The starting design is an 86-residue, three-helix minibinder that lays its first and third helices against an ECF-subfamily RNA polymerase sigma-70 factor from Sphingobacteriaceae.

Target: MAKEKDRIRLRQLKAGDESVFSEIYDAHWESLFKYVIRILPDQDDAADIVQETFVTFWELRRQLDGVKTVKAYLFVMARNLAFRRFRDYVKRTEVEDKLVQFYGDPVVNLEQLVGAKELANLLDAEIEKLPKRMREVFVLSRKEHLSYKEIAERLHISDQTVKKQINNSLKYLRLKIDEEYIPYLMLLVIIDKLT

Starting design: MIEEIFFQLAEQIAAFQMYLELKEDDDEDEEDRKEMLKYIQKNLKKTLKAAKKALKETDDPKEKAILKVFIKGIKKLQKKVEEELQ

Binder helix 1 runs from target Y184 and L187, past F86 and F83, to Y35 and F75. Beyond it, acidic binder residues pair with target lysines, while helix 3 rests on target L122, Y181, Y184 and L188. All structures and binding outcomes here are computed, and none has been tested by experiment. Each substitution is in the binder and is made on the running best, initially the starting design.

Does binding rise after F6->W?

Prediction: No, it falls sharply. Binder F6, in helix 1, sits among target F86, V90, P183, Y184 and L187. With tryptophan there, no reliable bound arrangement emerges, which suggests that the larger ring does not fit this nonpolar pocket. F6 stays.

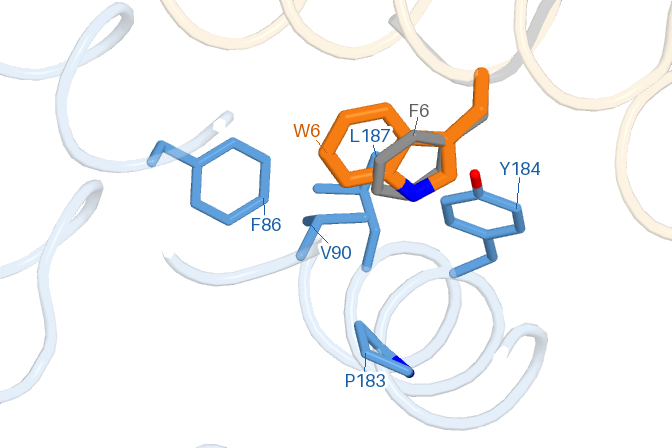
F6->W overlaid on the earlier pose, with the old side chain gray, the new one orange, and target F86, V90, P183, Y184 and L187 blue. These views use one predicted model apiece and draw its polar contacts as dashes; the text goes by what most predictions agree on, which may be fewer bonds.

Does L22->F hurt binding?

Prediction: No, it helps. Near the end of helix 1, phenylalanine meets the same target residues as leucine: K71, A72 and F75. Its broad ring may cover this patch more fully, especially beside the aromatic F75. Among other shifts, binder E21 gains a salt bridge to target K71, and binder D32 loses one to target K68. This mutant becomes the running best.

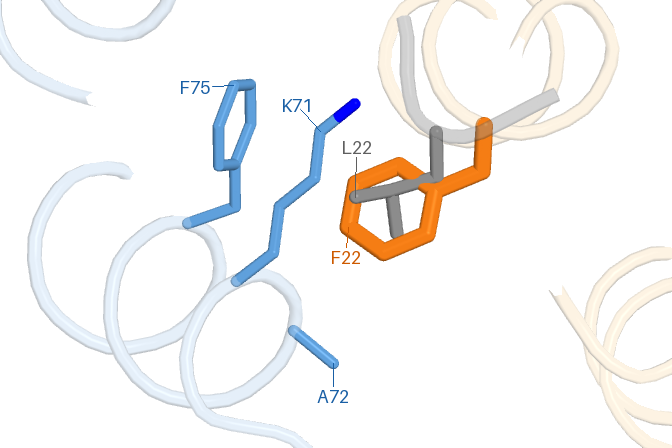
L22->F beside target K71, A72 and F75.

Does the A10->Q mutant bind less or more avidly than the running best?

Prediction: Far less avidly. Binder A10 holds its methyl group against target F83, and the glutamine mutant finds no convincing placement. Helix 1 probably lies too close to the target here to admit a long polar side chain. Alanine is kept.

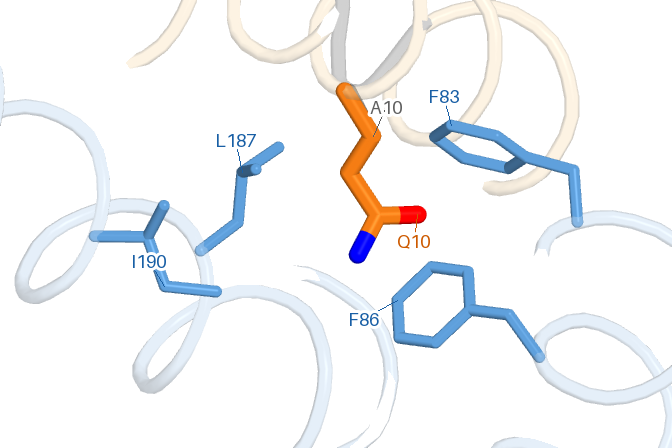
A10->Q overlaid on the earlier pose, with target F83, F86, L187 and I190.

Can you determine whether binding rises after K76->L?

Prediction: It stays about flat. Binder K76, in helix 3, forms a salt bridge with target D192 and a hydrogen bond with T195. Leucine gives these up and only grazes target I191. The polar contacts may add little net benefit, as is common where water competes for them. The substitution is not kept.

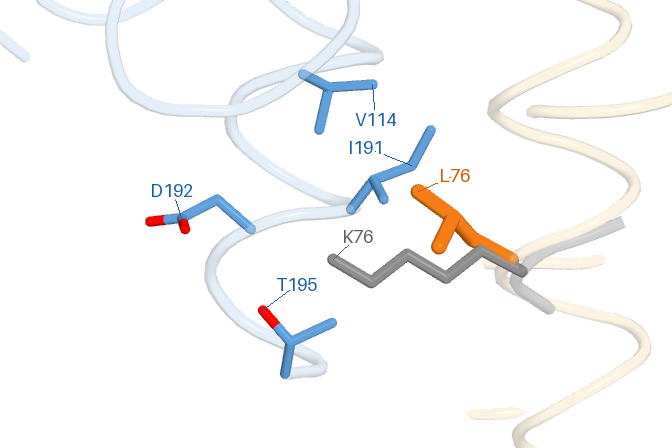
K76->L near target I191, D192 and T195.

Is binding harmed by K62->R?

Prediction: No, it is essentially unchanged. In the running best, binder K62 in helix 3 leans on target Y181, whereas arginine just brushes target L122 and D178. The positive charge is preserved, and neither side chain appears to offer an advantage. Lysine remains.

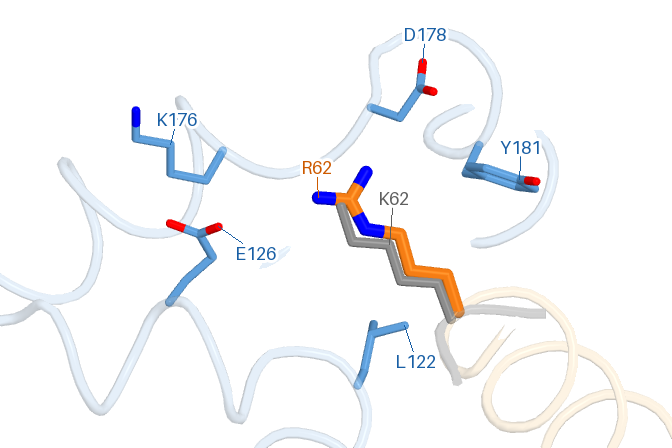
K62->R with target L122, D178 and Y181.

Would you expect the A14->V mutant to bind less or more avidly than the running best?

Prediction: Much less avidly. Binder A14, in helix 1, nestles against target I39, R79 and F83, with a backbone hydrogen bond to target Y35. Valine leaves the binder without a dependable docking position. Its branched side chain likely crowds this close approach, and A14 stays.

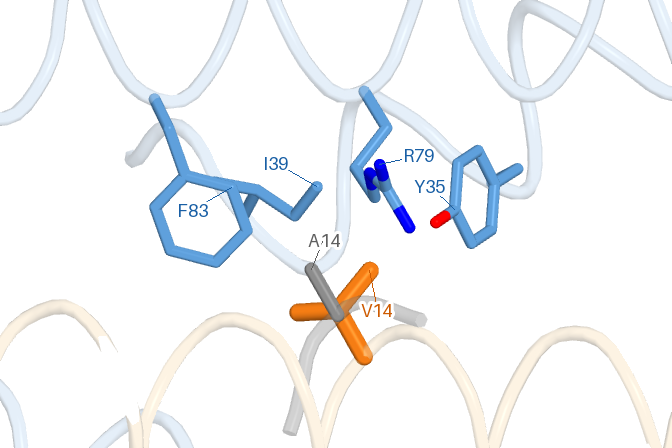
A14->V among target Y35, I39, R79 and F83.

Does binding increase with F22->K?

Prediction: No, it drops steeply. The ring of binder F22 lies against target K71, A72 and F75, while the lysine mutant has no well-defined bound position. Lysine offers less nonpolar surface and would bring a positive charge near target K71. A preference for broad nonpolar cover would explain the order of phenylalanine, then leucine, then lysine. F22 is retained.

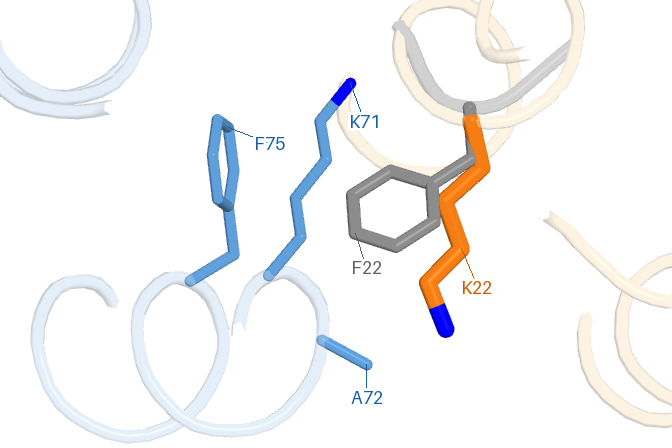
F22->K overlaid on the earlier pose, beside target K71, A72 and F75.

Does E11->L weaken binding?

Prediction: Yes, severely. Binder E11, in helix 1, rests on target F83 and forms a salt bridge with R87. With leucine, no trustworthy complex emerges. Leucine could in principle touch the ring but cannot pair with arginine, so the charge probably matters here. E11 stays.

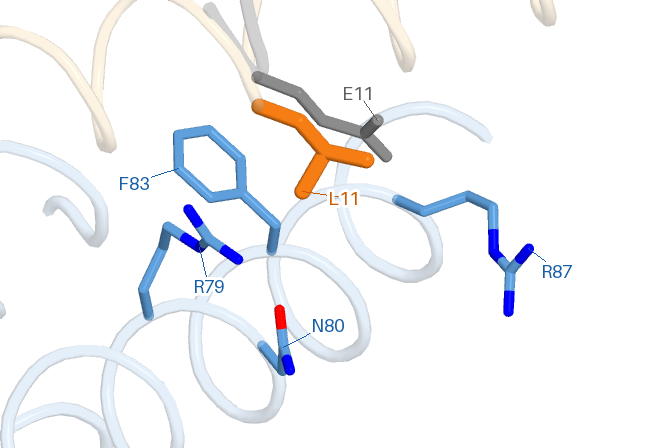
E11->L near target R79, N80, F83 and R87.

Is the E21->A mutant a less or more avid binder than the running best?

Prediction: About equally avid. Binder E21, late in helix 1, pairs with target K71 and touches F75, whereas alanine makes no lasting contact. Binder M18 picks up target R79, which may compensate, or the glutamate may simply contribute little. The running best is unchanged.

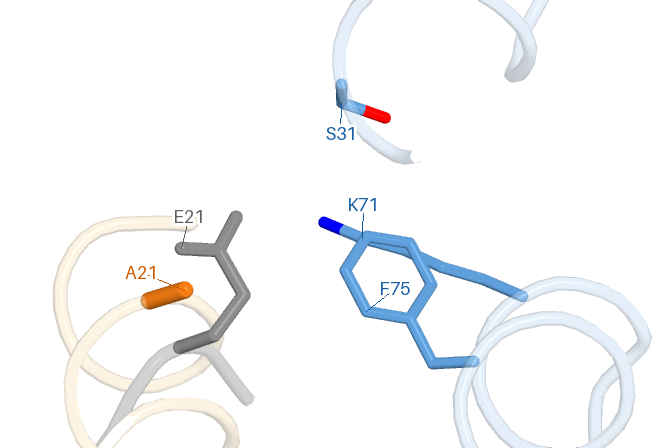
E21->A with target S31, K71 and F75.

Does binding go up after D29->I?

Prediction: No, it stays roughly level. Binder D29, in the loop after helix 1, forms a salt bridge with target K3. Isoleucine lies against that same lysine, so this loop position seems to accept either charge pairing or nonpolar contact. Aspartate is kept.

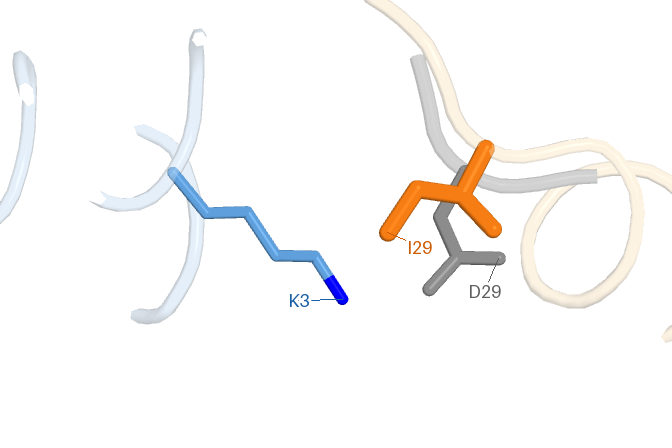
D29->I beside target K3.

Does Q17->M hurt binding?

Prediction: No, it improves it. At this helix 1 position, both side chains contact target Y35, R38 and L194. Methionine has a similar reach without the polar amide, which plausibly suits the tyrosine ring and the leucine better. Other contacts shift too: binder M18, V69 and K72 gain target R79, L185 and V114, respectively, while the losses include binder E21's salt bridge to target K71. M17 joins F22 in the running best.

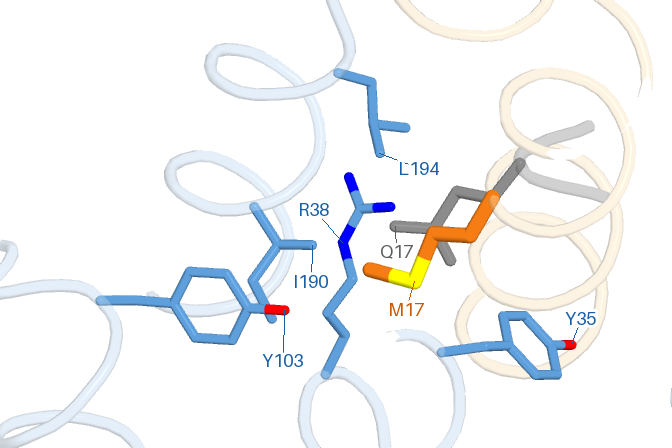
Q17->M among target Y35, R38, Y103, I190 and L194.

Can you tell whether the V69->I mutant binds less or more avidly than the running best?

Prediction: More avidly. Binder V69, in helix 3, sits against target L122, L185 and L188. Isoleucine keeps these neighbors and also reaches target Y184, so its extra carbon appears to fill spare room in a hydrophobic patch. I69 is carried forward with M17 and F22.

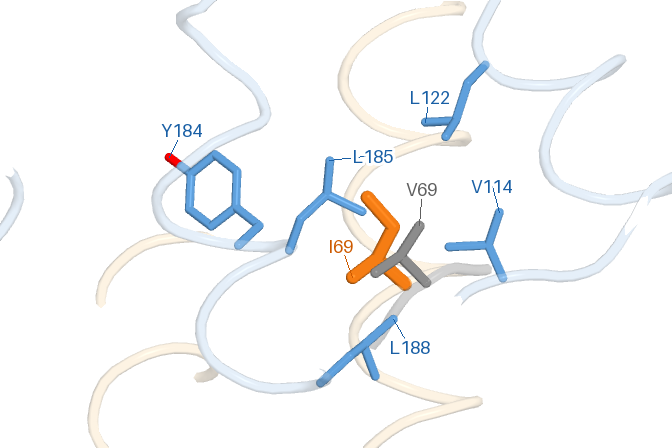
V69->I among target L122, Y184, L185 and L188.

Does binding rise with A65->K?

Prediction: No, it holds about steady. Binder A65, in helix 3, touches target Y181, and lysine adds contact with target L122. There seems to be space for a long side chain, but the added contact brings no clear predicted gain. Alanine remains.

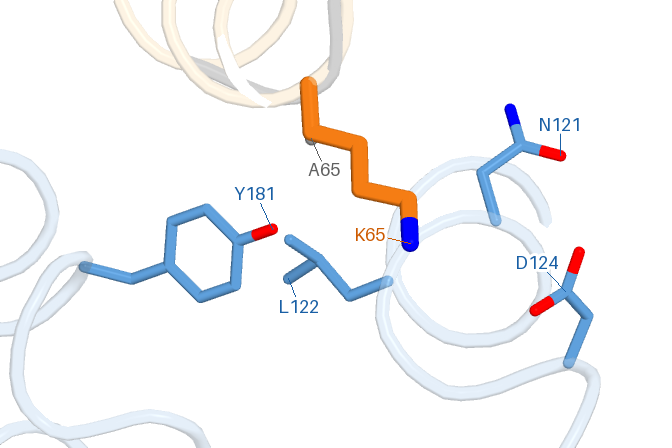
A65->K near target N121, L122, D124 and Y181.

Does F6->M impair binding?

Prediction: Yes, greatly. In the running best, binder F6 contacts target F86, P183, Y184 and L187, of which methionine keeps only Y184. Nearby, binder L9 loses target L187. Together with the tryptophan result, this suggests that the pocket needs the size and shape of phenylalanine as well as its hydrophobicity. F6 is retained.

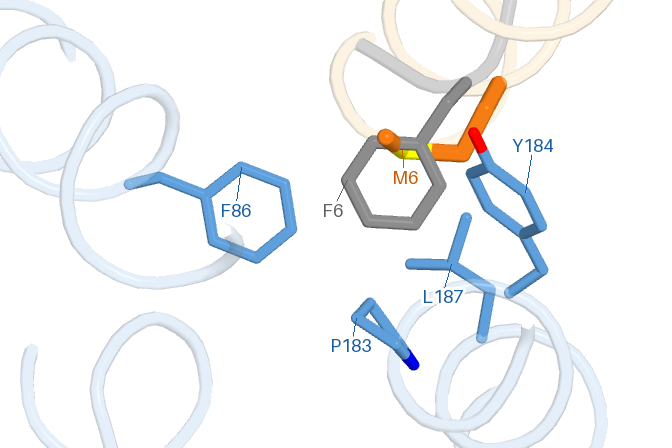
F6->M with target F86, P183, Y184 and L187.

Will the F7->E mutant bind less or more avidly than the running best?

Prediction: Far less avidly. Binder F7, in helix 1, lies against target F83, F86 and R87. Glutamate still meets F83 and R87, even forming a salt bridge with the latter, but loses F86. New salt bridges also link binder E3 to target K91 and binder E21 to target R38. These charge pairs apparently cannot replace the aromatic packing, and F7 stays.

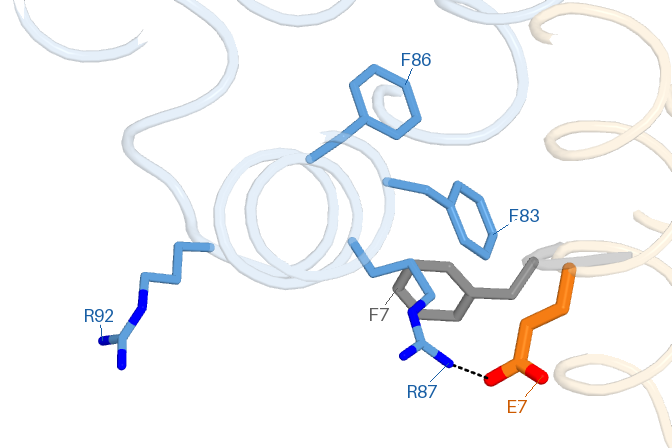
F7->E beside target F83, F86, R87 and R92.

Does binding strengthen after L77->E?

Prediction: No, it falls. Binder L77, in helix 3, rests on target I191, while glutamate only skims target T195. The binder shifts on the target, gaining some contacts but pulling its L9 and I13 off target L187 and its F16 off target L194. A charge beside this nonpolar surface may be what displaces it. Leucine is kept.

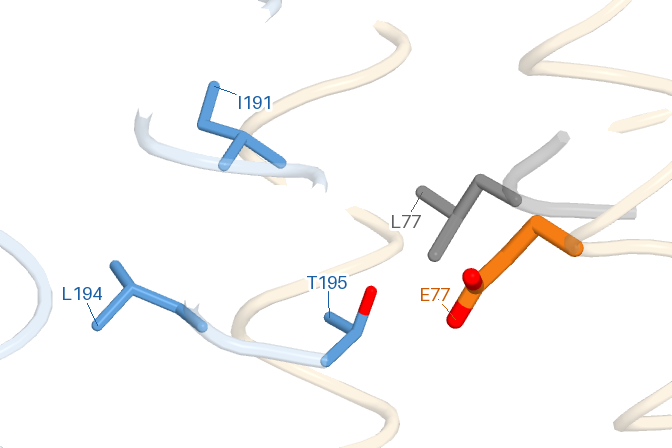
L77->E near target I191, L194 and T195.

The best design overall carries Q17->M + L22->F + V69->I. It is predicted to bind far better than the starting design, and its interface is modelled with confidence.

Final design: MIEEIFFQLAEQIAAFMMYLEFKEDDDEDEEDRKEMLKYIQKNLKKTLKAAKKALKETDDPKEKAILKIFIKGIKKLQKKVEEELQ

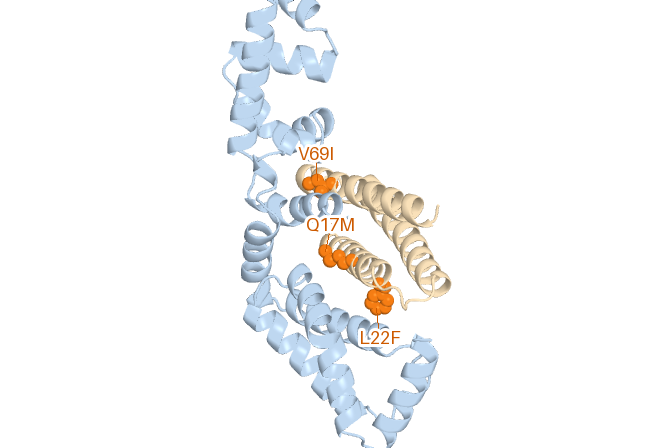
The whole final complex, with the target pale blue, the binder pale orange, and the side chains from Q17->M + L22->F + V69->I as orange spheres.

For this target, the predictions favor closely fitted nonpolar side chains along binder helices 1 and 3. On helix 1, they favor phenylalanine at position 6 for the pocket around target F86 and Y184, at 7 for target F83 and F86, and at 22 beside target F75. Methionine suits position 17, against target Y35 and L194. Positions 10 and 14 do better with a small alanine, and 11 with a glutamate that can pair with target R87. On helix 3, they favor isoleucine at 69 for the patch around target Y184 and L188, and leucine at 77 against target I191.

Binder positions 21, 29, 62, 65 and 76 each tolerate the one substitution tried, even where it removes a salt bridge. The changes the predictions advise against are adding bulk at 10 or 14, exchanging the ring at 6 for a larger or more flexible side chain, removing the acid at 11, and placing a charge at 7, 22 or 77.